A nanobody against a DUF493 domain, side chain by side chain

Let's begin with a glutamate. It sits on a helix of our target, a DUF493 domain-containing protein from an unclassified Lentisphaerota bacterium, and three residues of the starting nanobody form hydrogen bonds to it. Everything we'll discuss, structures and changes in binding alike, comes from computation and has not been checked by measurement.

Here is the target, which may be one domain of a longer protein: MDSELMQFPVQWHGRLLMHAEAADVEAAVKRIYIVLGLVDGATITPGRKSSSARYVTWQVSAVVPDLATLRQLFTMLESLPGLKMLI

And here is the starting nanobody: QVQLVESGGGLVQAGGSLRLSCAVSGRTFSIYNMGWFRQAPGKEREFVAGINWGTGKTYVADSAKGRFTISRDNAKNSVYLQMDSLKPEDTALYYCAAMALRFDPERKTISLDEYWGQGTQVTVSS

Predicted structure:
Amino acid sequence: MDSELMQFPVQWHGRLLMHAEAADVEAAVKRIYIVLGLVDGATITPGRKSSSARYVTWQVSAVVPDLATLRQLFTMLESLPGLKMLI
Amino acid sequence: QVQLVESGGGLVQAGGSLRLSCAVSGRTFSIYNMGWFRQAPGKEREFVAGINWGTGKTYVADSAKGRFTISRDNAKNSVYLQMDSLKPEDTALYYCAAMALRFDPERKTISLDEYWGQGTQVTVSS
Repeated sequence: MDSELMQFPVQWHGRLLMHAEAADVEAAVKRIYIVLGLVDGATITPGRKSSSARYVTWQVSAVVPDLATLRQLFTMLESLPGLKMLI
Repeated sequence: QVQLVESGGGLVQAGGSLRLSCAVSGRTFSIYNMGWFRQAPGKEREFVAGINWGTGKTYVADSAKGRFTISRDNAKNSVYLQMDSLKPEDTALYYCAAMALRFDPERKTISLDEYWGQGTQVTVSS
């Protein structure tokens, strides 16, 4: 990521590919937002149900103040129980 | 832009092995993670395995645990799926996918753009 060209704050949009049986995904993501100070403007929308029995996607968005916080957000999201991939 | 080309599919007997390869080209510096997905006829595409490009951390679907291993070779810009102990239910079209960071300076947004290969067929006979 070329940090010299990026101007913060920046709006991040992403999706969490979660195991279908992952519990408390919304609460866990909101806790991450609180820890990182991202509560203003941060969202998680309940995942679209797919006919696949294996995973559910959750839509997430946050206004991120700097590159270090963005990297930490990704690290913490990837550590969620049941996460398969950020997409 | 990222381009992905899968290879290594084929016909194999149950209990056998195959190694799938995904060659990556284009703006590879922006890749955040990569994965393998598969789609059997009449079914939705499903996650098989993923790898974080920077850290090398891997994820494997429950149906593939202990049997499939995802790996990368950064020098060759390639990702591999080693598939062992294959079962007929593993029969599917296998897709390589890359999730690449994109910064939109007009909107001041960051997202992950999805790139997909054309797929390689794996057929497991009983």

Numbering runs sequentially along each chain and follows no antibody scheme. Our glutamate is Glu78, with the target's Phe74 a helical turn away and a hydrophobic strand, Met85 to Ile87, nearby. The binder's CDR3 pairs with another target strand at Gln11 and His13. Mutations are always in the binder, and each candidate is compared with the best design so far, which we'll call the reference.

We start with N33S+L101I, which is predicted to be severely damaging. In the reference, Asn33 of CDR1 lies against the target's Met85 and hydrogen-bonds to the backbone of Leu86, while Leu101 of CDR3 touches the target's Met1 and Phe74. The candidate has no reliable binding pose. Serine may be too short for that bond, or isoleucine the wrong shape, but we cannot separate the two.

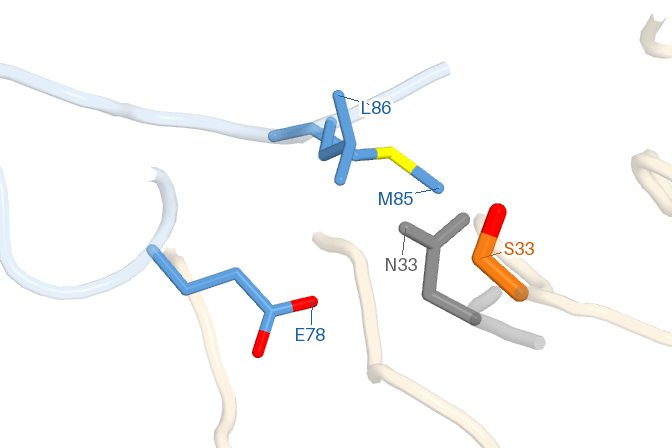
N33S, with the old side chain in gray, the new one in orange, and the target's Glu78, Met85 and Leu86 in blue. The close-ups each come from a single predicted structure, whose polar contacts are dashed; a bond that most other predictions lack is treated as absent in the text.

Next comes F29S, in CDR1, and it outperforms the reference in silico. Neither phenylalanine nor serine holds a steady contact with the target, so the contacts don't explain this. An effect on the loop's own shape is one possibility. We carry Ser29 forward.

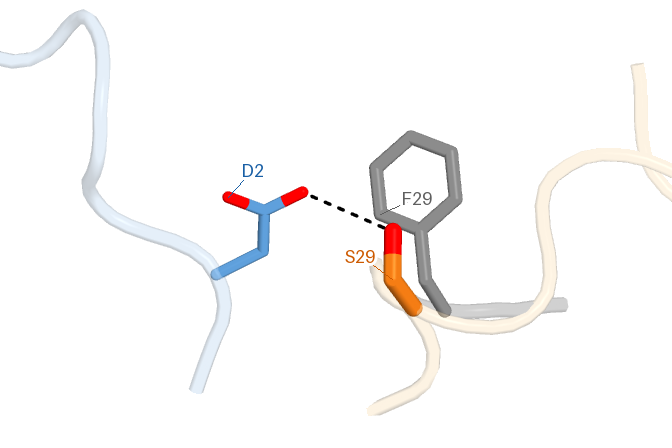
F29S, shown with the target's Asp2.

N33L+L101S is expected to be a much weaker binder, and again no trustworthy pose emerges. Leucine at 33 has no polar group to offer the backbone of the target's Leu86, and serine at 101 offers little hydrophobic surface to Phe74. Either could be responsible, and the reference stays.

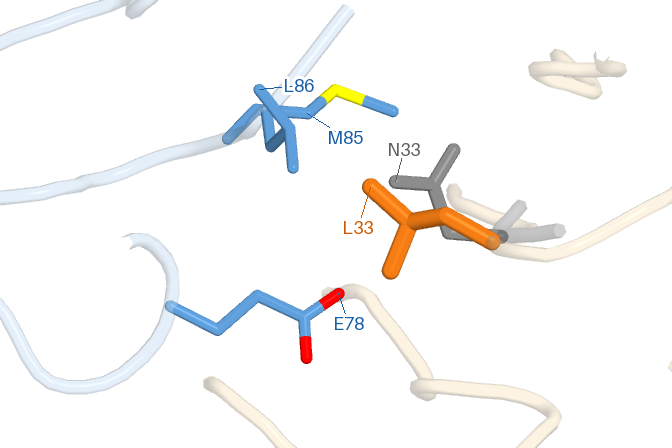
N33L, with Glu78, Met85 and Leu86 of the target.

Now a single mutation in CDR3, M99A, which is predicted to weaken binding sharply. Methionine rests on both Met85 and Ile87 of the target, whereas alanine keeps only Ile87. The likely lesson is that this patch needs a side chain long enough to cover it. Met99 stays.

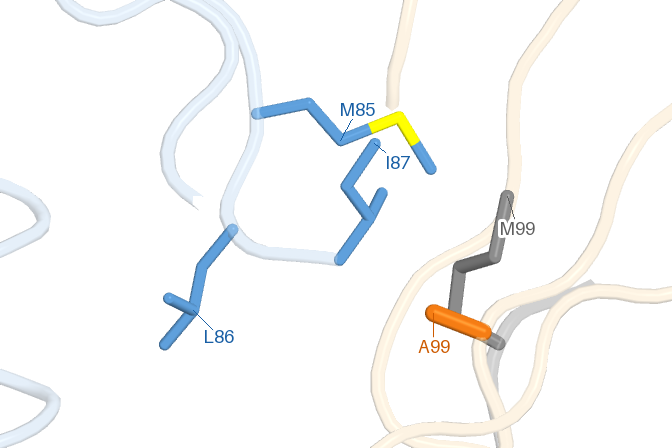
M99A, alongside the target's Met85, Leu86 and Ile87.

F103D, further along CDR3, underperforms in silico. The phenylalanine ring lies across the target's Leu5, Met6 and Val10, and aspartate reaches only Met6. A short, charged side chain is presumably a poor partner for these nonpolar residues, so we leave it behind.

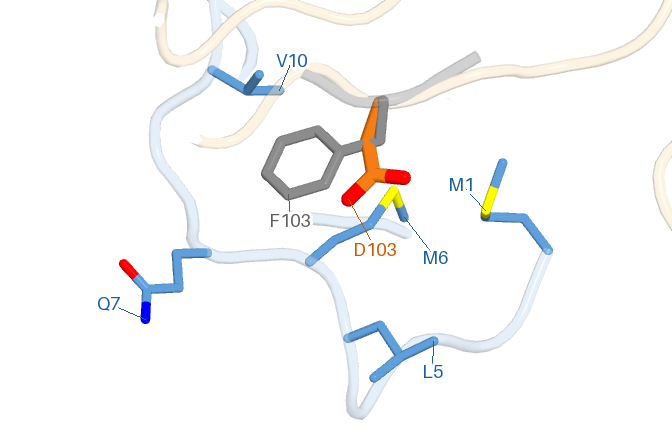
F103D, with the target's Met1, Leu5, Met6, Gln7 and Val10.

What about S29D? It is predicted to be tolerated, with essentially no change. Like serine, aspartate makes no lasting contact with the target, which may be why the added charge matters so little. We keep the serine.

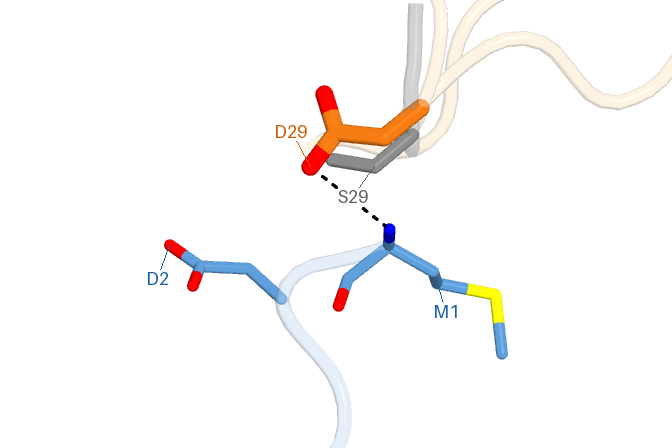
S29D, shown with Met1 and Asp2 of the target.

L112F, also in CDR3, is predicted to strengthen binding. Leucine touches the target's Leu86 and Ile87. Phenylalanine keeps both and adds Trp12 and Phe74, so the larger ring appears to fill the space between the strands and the helix more completely. Elsewhere, the binder's Glu44 gains a salt bridge to the target's Arg48, and its Thr109 loses contact with Gln11. Phe112 joins Ser29 in the reference.

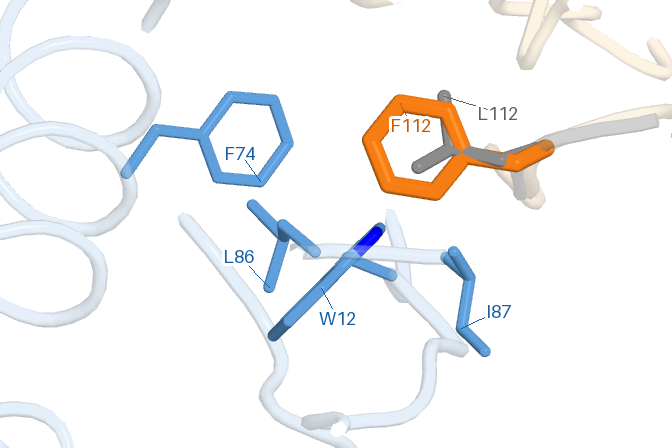
L112F among the target's Trp12, Phe74, Leu86 and Ile87.

With N33D+T109G we have a candidate that underperforms badly in silico and yields no dependable pose. Aspartate is about the size of asparagine, but it lacks the amide that can donate a hydrogen bond, and it would put a charge beside the target's Met85. Glycine removes the side chain resting on the target's His13 and may loosen the CDR3 strand. Every replacement of Asn33 so far has had a companion mutation, so its role remains an inference. We keep neither change.

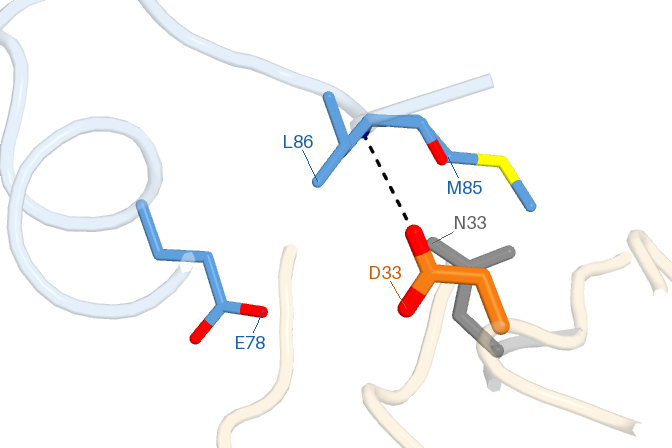
N33D, with the target's Glu78, Met85 and Leu86.

F103Y+I110V is expected to be a stronger binder. Tyrosine keeps the ring on the target's Leu5, Met6 and Val10, and where phenylalanine simply touched Gln7, it hydrogen-bonds to that residue's backbone. Valine preserves what isoleucine did, contacting Met6, Val10 and Trp12 and pairing backbone to backbone with Gln11 and His13. Meanwhile the binder's Leu101 picks up Met6, and its Phe112 lets go of Trp12. The new hydrogen bond is an attractive explanation, but neither mutation is tested alone. Both enter the reference.

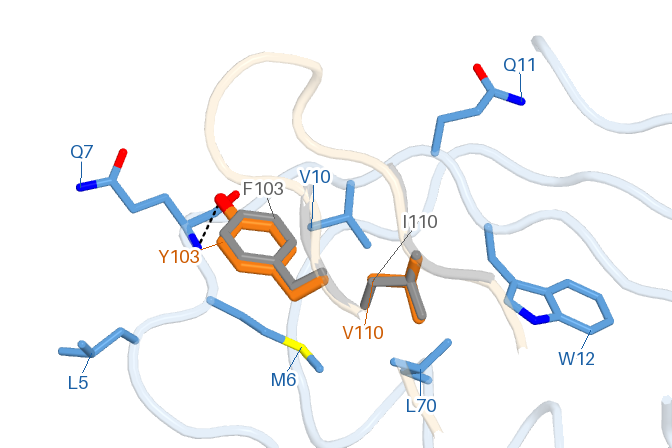
F103Y+I110V, with the target's Leu5, Met6, Gln7, Val10, Gln11, Trp12 and Leu70.

Back in CDR1, R27I comes out about level with the reference in silico. Arginine forms a salt bridge with the target's Asp2, and isoleucine has no stable contact at all. That bridge seems to contribute little, as is common for charge pairs exposed to water. With nothing gained, Arg27 remains.

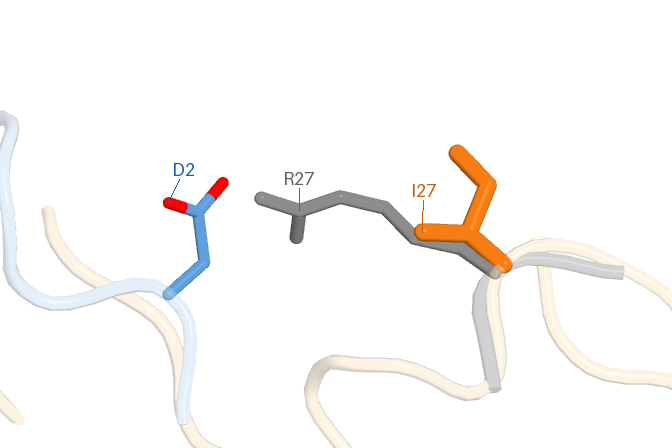
R27I, shown with Asp2 of the target.

Y32M+Y103Q is predicted to weaken binding greatly. Tyr32 of CDR1 lies against the target's Phe74, Glu78 and Leu86 and hydrogen-bonds to Glu78. Methionine touches only Met1 and Phe74. Glutamine at 103 bonds to the backbone of the target's Leu5 and Gln7 and still touches Met6, but gives up the nonpolar contacts with Leu5 and Val10. The binder's Val110 also loses Met6, although Ser111 gains His13 and Phe112 regains Trp12. The extra hydrogen bond apparently cannot make up for two lost rings, though we can't say which loss costs more. Both tyrosines stay.

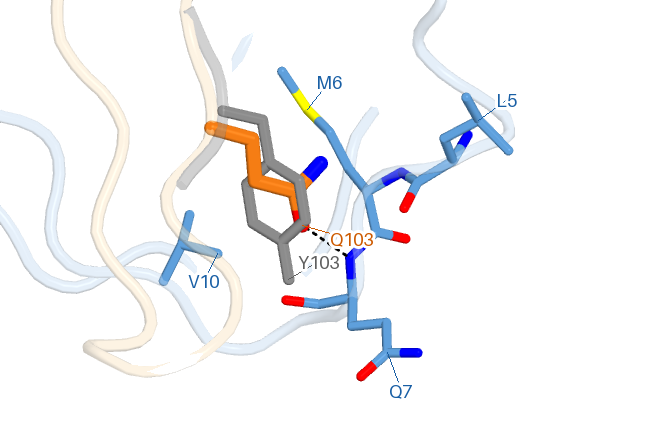
Y103Q, with the target's Leu5, Met6, Gln7 and Val10.

For Y103V+F112L, the prediction is a weaker binder. Valine retains the target's Leu5 and Met6 but loses Val10 and the bond to Gln7. At 112, phenylalanine now sits on Phe74 and Ile87, and leucine trades Phe74 for Leu86. A few contacts shift elsewhere, including the loss of a bond from the binder's Lys57 to the backbone of Glu78. The result fits the earlier preference for a ring at each position, without telling us their shares. The reference is unchanged.

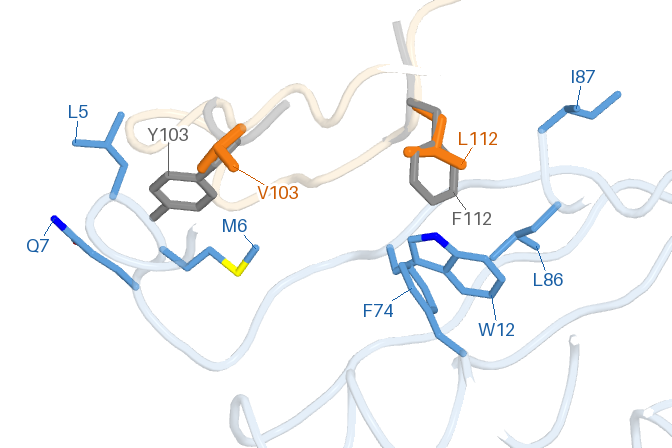
Y103V+F112L, with the target's Leu5, Met6, Gln7, Trp12, Phe74, Leu86 and Ile87.

S111K is predicted to be neutral. Serine only grazes the target's His13, and lysine does the same. This CDR3 side chain probably faces mostly solvent, leaving room for something longer. We stay with serine.

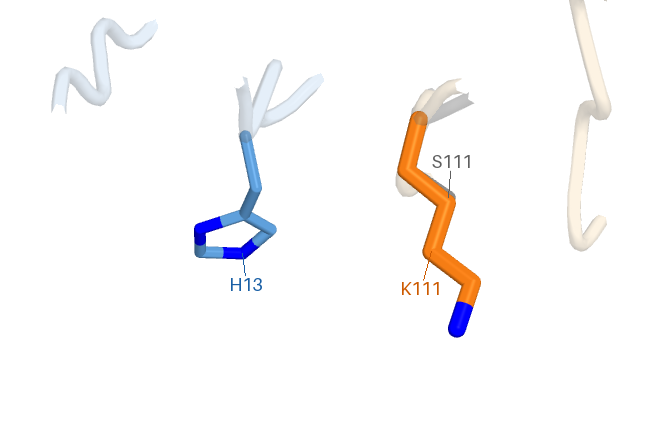
S111K beside the target's His13.

T109I+S111G is predicted to be highly damaging, and no convincing pose is found. Thr109 normally leans on the target's His13, while Ser111 hardly meets it. The two flank the binder's Val110, whose backbone pairs with the target strand. Glycine may make that stretch too flexible, or isoleucine may suit His13 poorly, but without a pose these are guesses. Neither is retained.

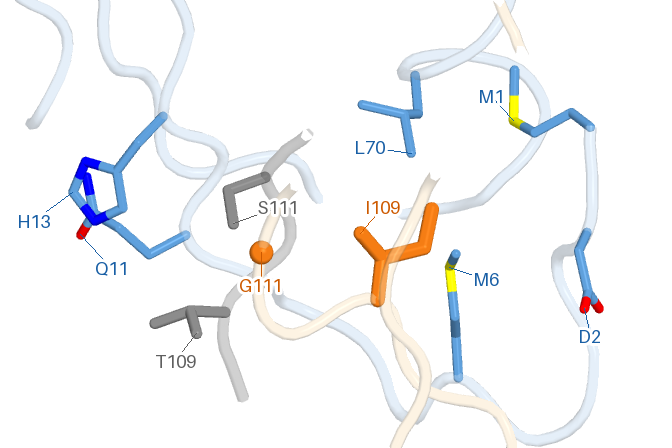
T109I+S111G laid onto the reference's pose, with the target's Met1, Asp2, Met6, Gln11, His13 and Leu70.

S30L, in CDR1, leaves predicted binding about where it was. Serine just brushes the target's Asp2, and leucine finds no consistent partner. There seems to be no hydrophobic surface here for it to use, and Ser30 stays.

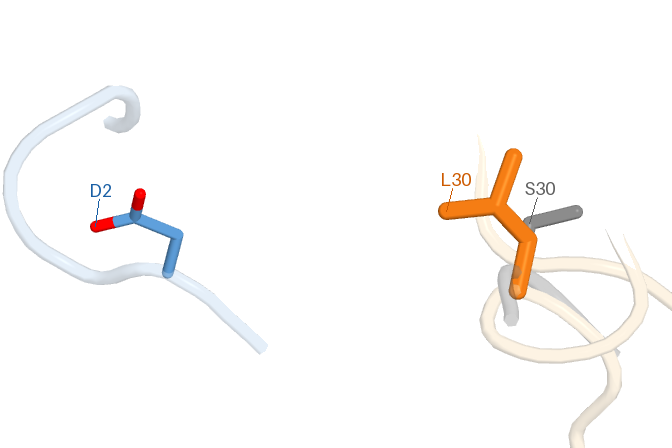
S30L, shown with the target's Asp2.

Y32E+M99R underperforms by a wide margin in silico. Glutamate abandons the tyrosine's contacts with the target's Phe74, Glu78 and Leu86 for a salt bridge to Arg71. Arginine leaves Met85 and Ile87, pairs with Glu78, and touches Leu86, bonding to its backbone. The pose shifts, and the binder's Asn33 loses its hold on Met85 and Leu86, while Glu44 finds new partners in Arg54 and Tyr55. Notice that both new charges find a mate. Those salt bridges apparently cannot replace the hydrophobic packing, so the reference stands.

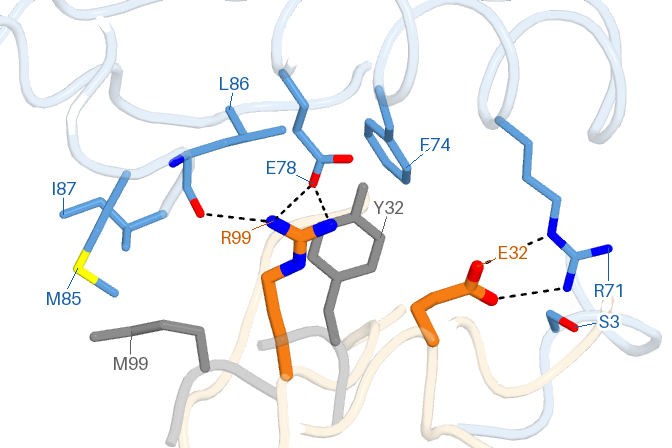
Y32E+M99R, with the target's Ser3, Arg71, Phe74, Glu78, Met85, Leu86 and Ile87.

That leaves F29S+F103Y+I110V+L112F as the best design overall. It has a confidently modelled interface and is expected to be a far stronger binder than the starting nanobody.

Here is its sequence: QVQLVESGGGLVQAGGSLRLSCAVSGRTSSIYNMGWFRQAPGKEREFVAGINWGTGKTYVADSAKGRFTISRDNAKNSVYLQMDSLKPEDTALYYCAAMALRYDPERKTVSFDEYWGQGTQVTVSS

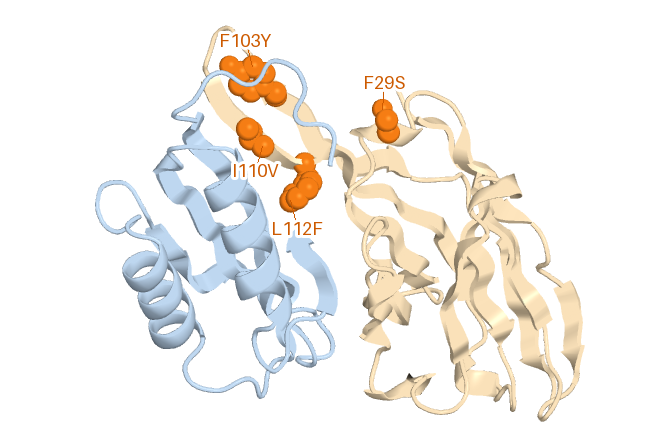
The whole final complex, with the target in pale blue, the binder in pale orange, and side chains that differ from the start as orange spheres.

So what does this target want? The predictions favor generous hydrophobic cover from CDR3: a long nonpolar side chain such as Met99 over the target's Met85 and Ile87, a phenylalanine at 112 reaching Phe74, and an aromatic ring at 103 across Leu5, Met6 and Val10. The best design uses tyrosine there, bonded to the backbone of Gln7, together with a branched hydrophobic residue at 110 that maintains the strand pairing.

They also favor keeping the binder's Tyr32 on Glu78, Asn33 on the backbone of Leu86, Leu101 on Phe74 and Thr109 on His13, although these are only ever changed in pairs of mutations. Framework contacts, such as the binder's Glu44 with Arg48 and Phe47 with Leu17 and Lys84, extend the modelled interface but go untested. Binder positions 27, 30 and 111 look more forgiving, and at 29 a small polar residue fares better than phenylalanine. What the predictions discourage is shrinking the central hydrophobic side chains, trading them for charges even when a salt bridge results, and, more tentatively, putting glycine into the paired CDR3 strand.